# Mutating a minibinder against a phage terminase small subunit

The target is the P27 family phage terminase small subunit from an unclassified Pseudarthrobacter.

Target sequence: MTKVRAPSGLNARGKAFWALITEGFELDSAELEVLKEACRTLDEIDALKAAADEHGPMVKGSTGQLVVNPALLEVRQARAAFERMVKALALPSEDDEHQTAAERSISEDASKAAQARWGKRASGG

Starting binder: SEKEEVKRIYLKGIRVLIKYFITDDLKEFKKNARKLLKEAKKKVKKMSKKNAQKVADYVGFAFSLILPKDELKEMMGDLVKAAESQ

Here is the predicted structure of the unmutated complex.
Amino acid sequence: MTKVRAPSGLNARGKAFWALITEGFELDSAELEVLKEACRTLDEIDALKAAADEHGPMVKGSTGQLVVNPALLEVRQARAAFERMVKALALPSEDDEHQTAAERSISEDASKAAQARWGKRASGG
Amino acid sequence: SEKEEVKRIYLKGIRVLIKYFITDDLKEFKKNARKLLKEAKKKVKKMSKKNAQKVADYVGFAFSLILPKDELKEMMGDLVKAAESQ
């Protein structure tokens, strides 16, 4: 079976989420498209948070008045969108879910990741 | 079954990570991670060695995406010992 590769252009958080889901579950093509958007949304949240940190929570509006930084407003929307996308993947809650990508299989590729679990960056330490 | 329990524990680990990705609250993540690891330790003591090691491997992989190596090793220690002693 061909391993599913991460979309190009993902940053650290998007790559982490892609790896988490694809190493543990087999997804169909529609589910992979949702996952791709979720991963990109995580990276967008990081970028928006960085912009908000740079300029602070209040910025000047078009008339010079202080308004909430638009990046903070966008972060809230992006988090809501991410949560909706995760729900669309139908990953089981702690209690149980019905036939979903998460219940179809736990990928055997999780065994490969386990071989590297804590020693993955041993040389970096 | 043991296979179902391995899946359930892994999914709980994924949910801890998802909540961290949404809230960006590292303290809450570590608290929830330690709670799951305590539960997982109890469960693996009732599993075959093969499945107990799968639990440690899957949860270790998931949390390695957030935690530095040294902290992961400290946090995972009891679970790994429990799984290996099956």
């Amino acid at each position: 079976m061909t391993k599913v590769r991460a979309p190009s252009g993902l940053n650290a958080r998007g790559k982490a989420f892609w790896a988490l889901i694809t190493e543990g579950f087999e997804l169909d093509s529609a589910e992979l498209e949702v996952l791709k958007e979720a991963c990109r949304t995580l990276d967008e949240i990081d970028a928006l948070k960085a912009a908000a940190d740079e300029h602070g929570p209040m910025v000047k509006g078009s008339t010079g008045q202080l308004v909430v930084n638009p990046a903070l407003l966008e972060v809230r929307q992006a988090r809501a969108a991410f949560e909706r996308m995760v729900k669309a993947l139908a990953l089981p809650s702690e209690d149980d879910e019905h036939q979903t990508a998460a219940e179809r299989s736990i990928s055997e590729d999780a065994s490969k990741a386990a071989q590297a679990r804590w020693g993955k960056r041993a040389s970096g330490g | 079954s043991e296979k179902e329990e391995v899946k359930r524990i892994y999914l709980k680990g994924i949910r801890v990570l998802i909540k961290y990705f949404i809230t960006d609250d590292l303290k809450e993540f570590k608290k929830n991670a330690r709670k799951l690891l305590k539960e997982a330790k109890k469960k693996v003591k009732k599993m075959s060695k093969k499945n107990a090691q799968k639990v440690a491997d899957y949860v270790g992989f998931a949390f390695s995406l957030i935690l530095p190596k040294d902290e992961l090793k400290e946090m995972m220690g009891d679970l790994v010992k429990a799984a290996e002693s099956q």

Every structure and outcome here is a computed prediction, and none comes from a lab measurement.

## Y58K

Q: Binder Y58, on helix 3, rests against target I106 and A110. What happens when it becomes lysine?

A: The modelled interaction gets stronger, and this mutant becomes the incumbent, the design that further mutations build on. K58 forms a salt bridge with target E23. The binder shifts, bringing its L11 against target W118 while giving up some packing elsewhere. The new charge pair probably outweighs those losses.

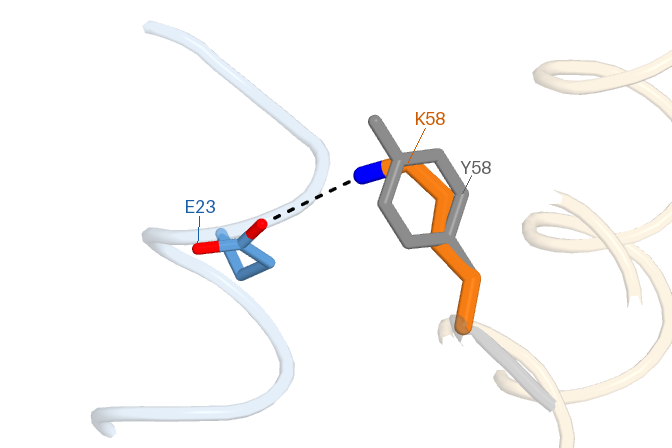
Y58K beside target E23, with the old binder laid onto the new pose, the old side chain gray, the new one orange and the target blue. The close-ups each come from a single predicted structure, whose polar contacts are dashed; the text goes by what most predictions agree on, which may be fewer bonds.

## F21P

Q: On helix 1, binder F21 sits among target R13, F17, L42 and F82. How does proline fare there?

A: Predicted binding is far weaker, and F21 stays. No reliable bound arrangement emerges. Proline removes the aromatic ring and lacks the backbone NH that a helix uses for hydrogen bonding, so packing and helix shape may both suffer.

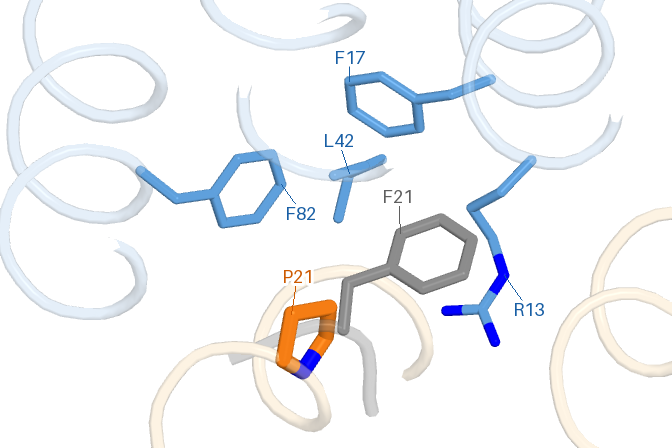
F21P with target R13, F17, L42 and F82.

## K12Q

Q: Binder K12, on helix 1, only grazes target E94. Does a neutral glutamine change anything?

A: The modelled interaction is about the same, so the incumbent stands. Q12 makes no lasting contact with the target, and the lysine's charge was probably contributing little.

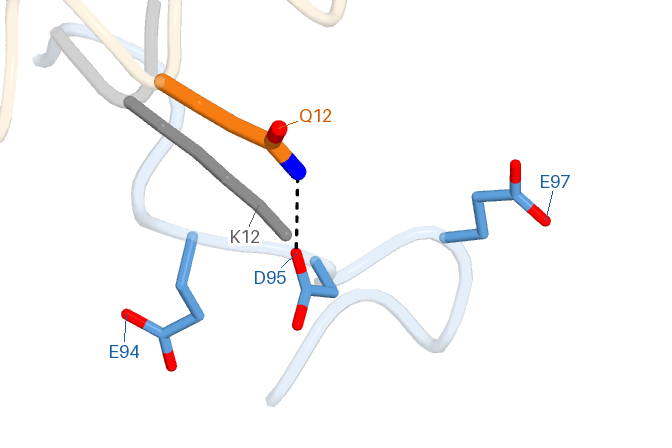
K12Q near target E94, D95 and E97.

## F21T

Q: What if threonine replaces binder F21, the ring lying against target R13, F17, L42 and F82?

A: Predicted binding weakens, and the mutation is dropped. T21 touches target L42 and F82, and its backbone hydrogen-bonds to target R79, but it no longer packs against R13 or F17. The shifted pose also separates binder L11 from target W118. Threonine seems too small to span this largely hydrophobic pocket.

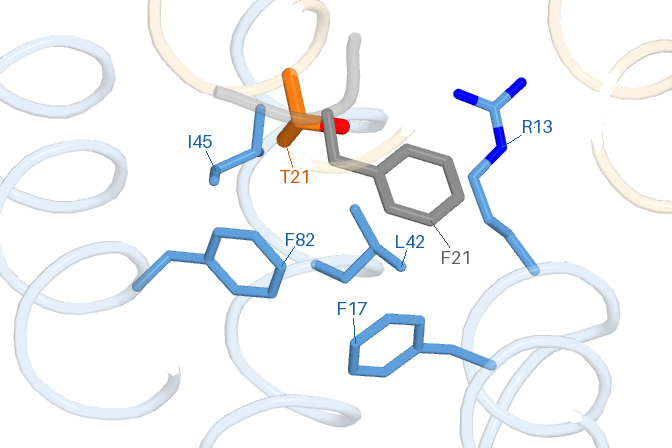
F21T with target R13, F17, L42, I45 and F82.

## L65R

Q: Binder L65, on helix 3, leans on target A16 and L20. What does arginine do here?

A: Predicted binding hardly changes, and leucine is kept. The binder adopts a different pose, with R65 against target A19 and L20 and salt-bridged to target E23. Arginine's long stem may stand in for leucine, while the bridge may add little because binder K58 already offers E23 a partner.

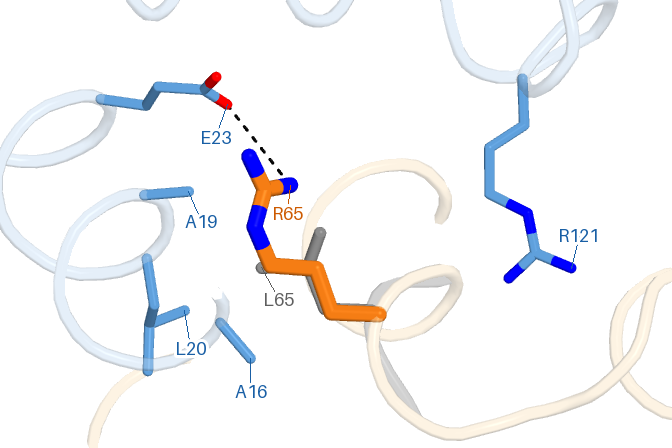
L65R with target A16, A19, L20, E23 and R121, the old binder overlaid on the new pose.

## F21Q

Q: Glutamine is longer than threonine. How does it do in place of binder F21, amid target R13, F17, L42 and F82?

A: The modelled interaction is weaker than the incumbent's, so F21 remains. Q21 holds on to target L42 and F82 only. As the pose shifts, binder L17 meets target F17 and binder L11 leaves target W118. A flexible polar chain appears to be a poor substitute for a broad nonpolar ring.

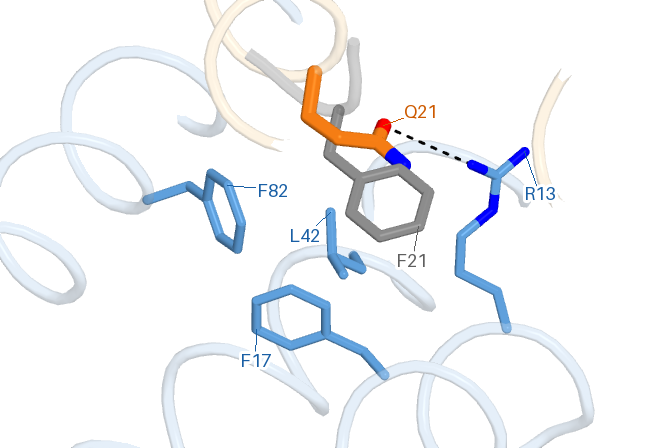
F21Q among target R13, F17, L42 and F82.

## I18L

Q: Binder I18, on helix 1, contacts target F17 and V86. Does swapping it for its isomer leucine matter?

A: Yes, predicted binding is weaker, and isoleucine stays. L18 keeps both contacts and adds target L91, but the binder moves, and its Y10 loses both packing and a hydrogen bond with target L20. Leucine branches farther from the backbone, which may seat the helix less well.

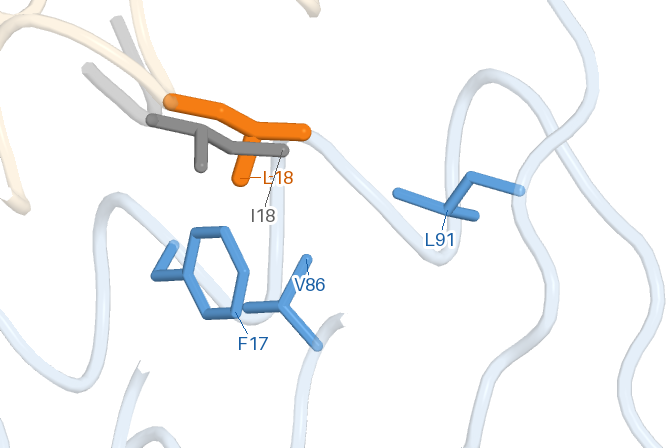
I18L with target F17, V86 and L91.

## L11M

Q: Binder L11, on helix 1, touches target F25, P92 and W118. What follows if it becomes methionine?

A: The modelled interaction holds about level, and the mutation is not adopted. In a shifted pose, M11 retains target F25 and P92 but not W118. Another hydrophobic chain apparently serves, and this contact with W118 seems dispensable.

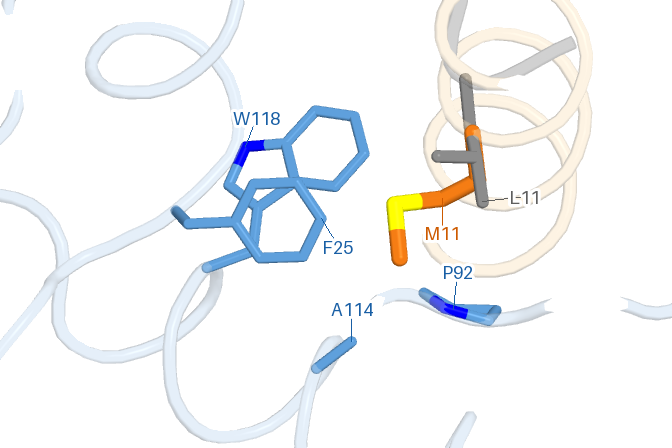
L11M with target F25, P92, A114 and W118.

## I22K

Q: Near the end of helix 1, binder I22 lies against target F82 and E83, with a backbone hydrogen bond to target R79. How does lysine compare?

A: It gives weaker predicted binding and is set aside. K22 forms a salt bridge with target E83, but the pose shifts and its links to F82 and R79 disappear, as does binder L11's contact with target W118. The charge pair probably cannot repay the lost packing.

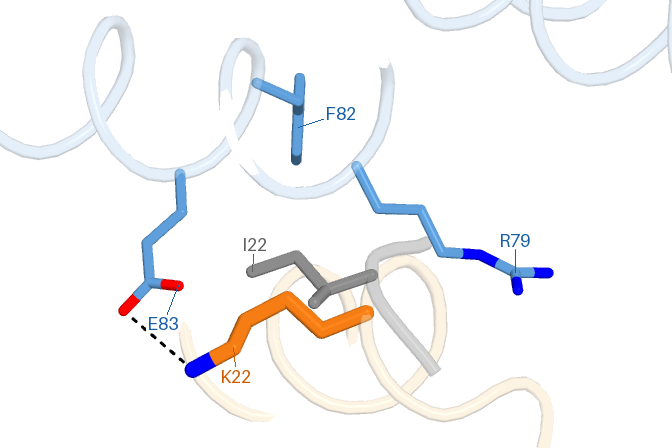
I22K beside target R79, F82 and E83.

## F21N

Q: What does asparagine make of the pocket that target R13, F17, L42 and F82 form around binder F21?

A: The modelled interaction gets weaker, leaving the incumbent in place. N21 hydrogen-bonds to target R13 and touches L42 and F82. Like threonine and glutamine, it misses target F17, which suggests that contact between the aromatic rings matters.

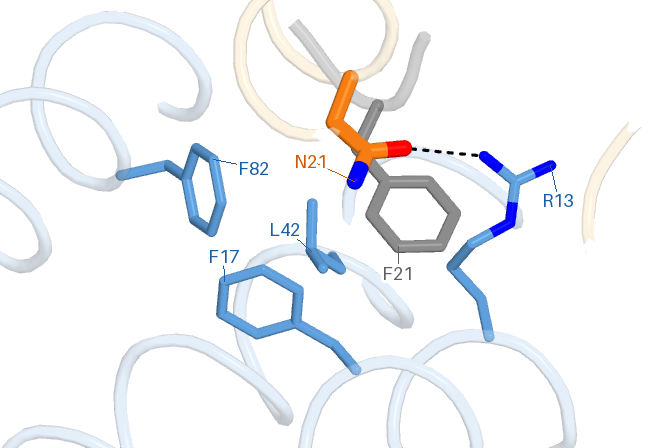
F21N with target R13, F17, L42 and F82.

## I18K

Q: Suppose binder I18, which faces target F17 and V86, becomes lysine. What is the result?

A: Predicted binding is much weaker, and the mutant is discarded. There is no trustworthy pose from which to read contacts. A likely cause is the cost of burying a charge against a nonpolar surface.

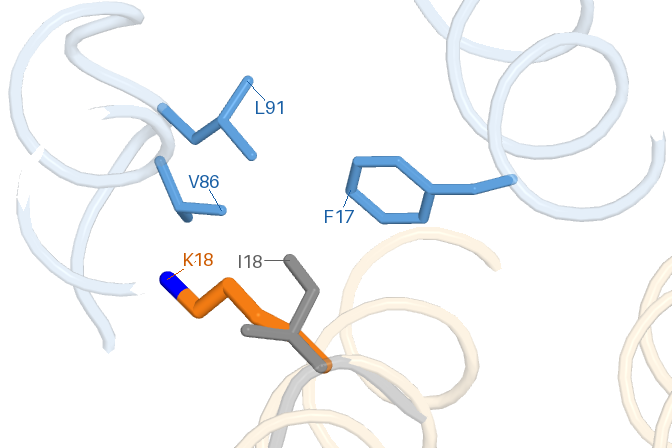
I18K laid onto the earlier design's pose, with target F17, V86 and L91.

## I18P

Q: And if proline takes the place of binder I18 against target F17 and V86?

A: The modelled interaction is far weaker here too, so I18 stays. The binder cannot be placed with any certainty. Proline plausibly distorts helix 1 while also taking away isoleucine's packing surface.

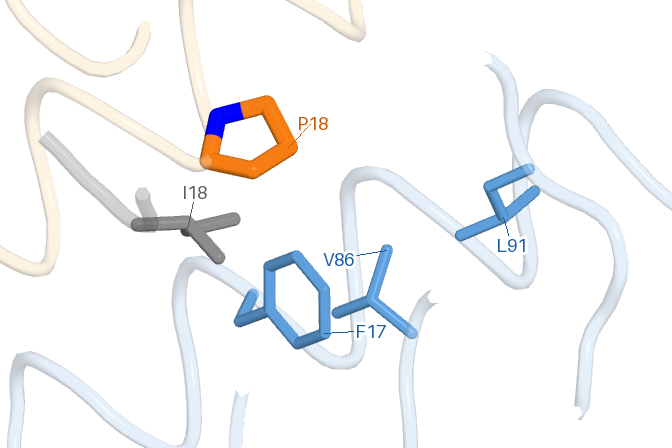
I18P with target F17, V86 and L91.

## I22E

Q: Binder I22 touches target F82 and E83 and bonds through its backbone to target R79. What does glutamate do there?

A: Predicted binding gets weaker, and the incumbent is unchanged. E22 puts a negative charge beside target E83 and loses F82. The pose shifts, parting binder D24 from target R79 and binder L11 from target W118. Repulsion may contribute, but since lysine also fares poorly, losing F82 is a plausible shared cause.

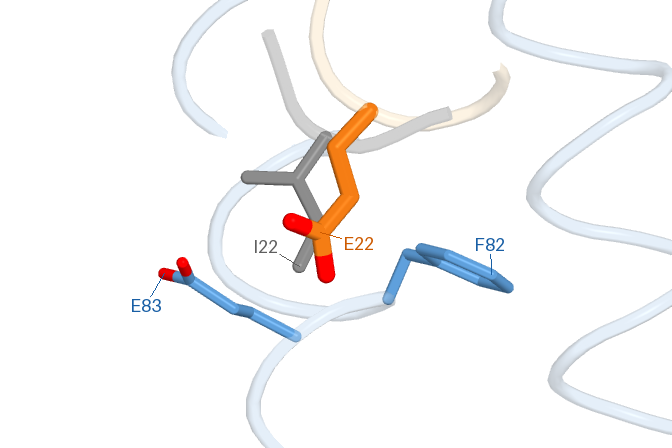
I22E next to target F82 and E83.

## A62Y

Q: Binder A62, on helix 3, just brushes target L20. What comes of a much larger tyrosine?

A: Predicted binding is stronger, and A62Y joins Y58K in the incumbent. Y62 lies against target L20 and E23. The pose shifts: binder Y10 leaves target L20 and G24 to hydrogen-bond with the backbone of target E108, and binder K7 meets target I106 and E108. The ring probably fills spare room, though the rearrangement may help as well.

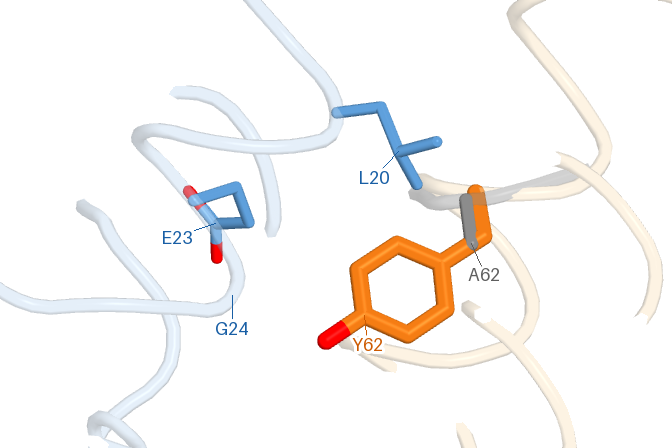
A62Y with target L20, E23 and G24, the old binder superimposed on the new pose.

## G60V

Q: Binder G60, on helix 3, makes only glancing contact with target W118. How does valine do?

A: The modelled interaction stays much as it was, and glycine is retained. V60 presses against target W118, but binder K7 loses its packing with target I106 and E108, and binder Y10 loses its hydrogen bond to E108. Gain and losses may cancel.

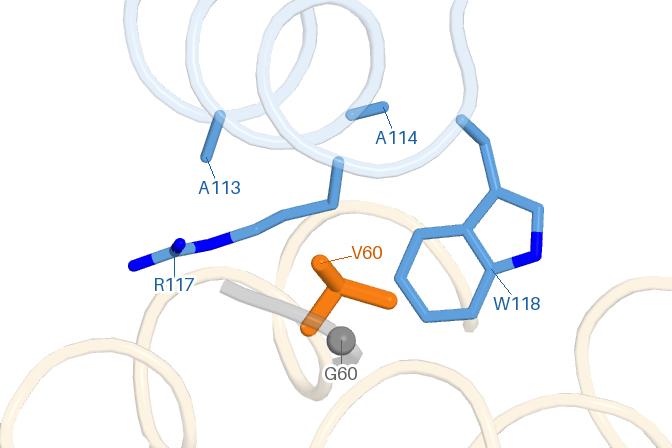
G60V near target A113, A114, R117 and W118.

## L17S

Q: Binder L17, on helix 1, rests on target L20. What happens with a small, polar serine?

A: The modelled interaction strengthens, and L17S is carried forward. S17 still touches target L20. Binder Y10, R15 and I18 gain contacts with target I106, S93 and I21, respectively, while binder L11, I14 and I18 lose target F25, L20 and V86. A smaller residue may let the helix settle differently, but the contacts do not clearly explain the gain.

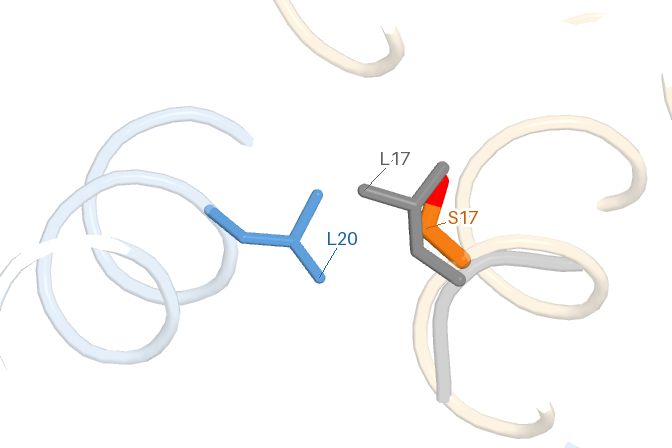
L17S beside target L20.

## Y10K

Q: Binder Y10, on helix 1, now lies along target I106, S107 and E108 and hydrogen-bonds to the E108 backbone. What if it becomes lysine?

A: Predicted binding is essentially unchanged, and tyrosine stays. K10 scarcely reaches target I106, and binder K7 loses its salt bridge to target E108. In the shifted pose, binder L11 and K12 pick up target F25 and E94, which may compensate.

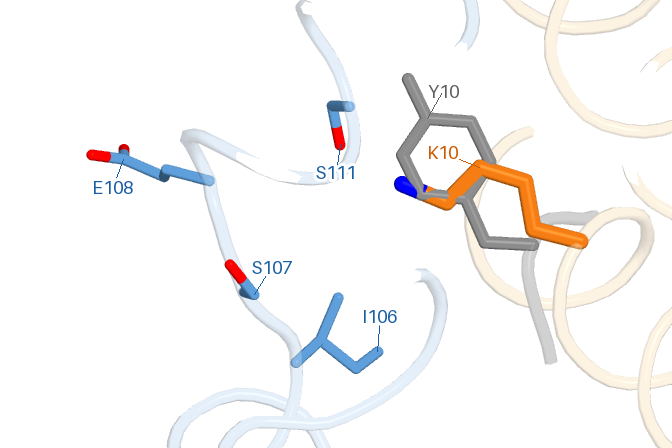
Y10K with target I106, S107, E108 and S111.

## I22A

Q: What is the effect of trimming binder I22 to alanine, given its packing with target F82 and E83 and its backbone bond to target R79?

A: There is little difference in the modelled interaction, so the incumbent keeps I22. A22 still touches target F82, and a few contacts trade places elsewhere. Set beside lysine and glutamate, this suggests that nonpolar contact with F82 matters more than size.

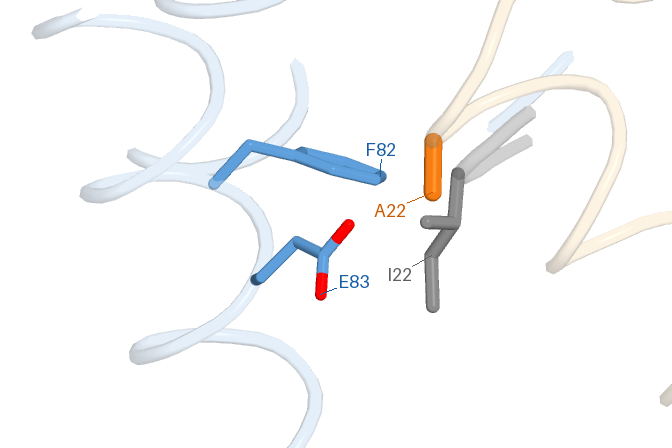
I22A with target F82 and E83.

## The design with L17S, Y58K and A62Y

The best design carries L17S, Y58K and A62Y. Its predicted binding is far stronger than the starting binder's, and its interface is modelled with confidence.

Final sequence: SEKEEVKRIYLKGIRVSIKYFITDDLKEFKKNARKLLKEAKKKVKKMSKKNAQKVADKVGFYFSLILPKDELKEMMGDLVKAAESQ

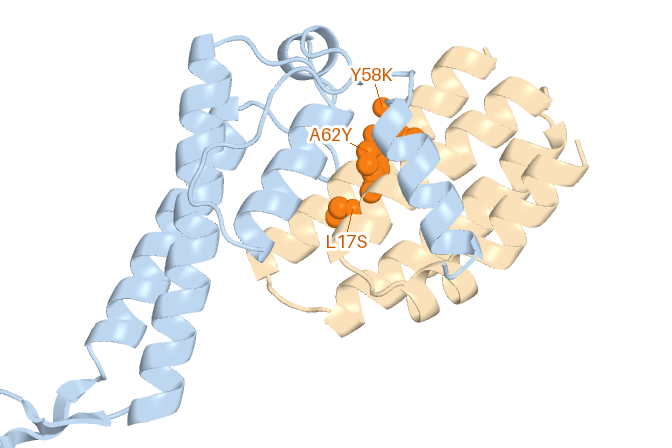
The whole final complex, with the target pale blue, the binder pale orange and the side chains changed by L17S, Y58K and A62Y as orange spheres.

## What this target wants from a binder

The predictions favor a hydrophobic anchor on binder helix 1. Phenylalanine at position 21, reaching target F17, L42 and F82, beats every replacement tried. So does isoleucine at 18, which ends up against target I21 and P92. Position 22 appears to need a nonpolar side chain that touches target F82, and alanine is enough. At 17, serine is preferred to leucine.

On helix 3, the predictions favor lysine at 58, paired with target E23, and tyrosine at 62, against target L20. Binder L72, M76 and V80 on helix 4 cover target W118, and binder D24 pairs with target R13, K49 and R79, although no mutant tests these positions. Binder positions 10, 11, 12, 60 and 65 each tolerate the one substitution tried.

For stronger predicted binding, avoid proline at binder positions 18 and 21, polar replacements at 21, lysine or even leucine at 18, and either charge at 22. In this hydrophobic patch, a new hydrogen bond or salt bridge does not appear to make up for lost nonpolar packing.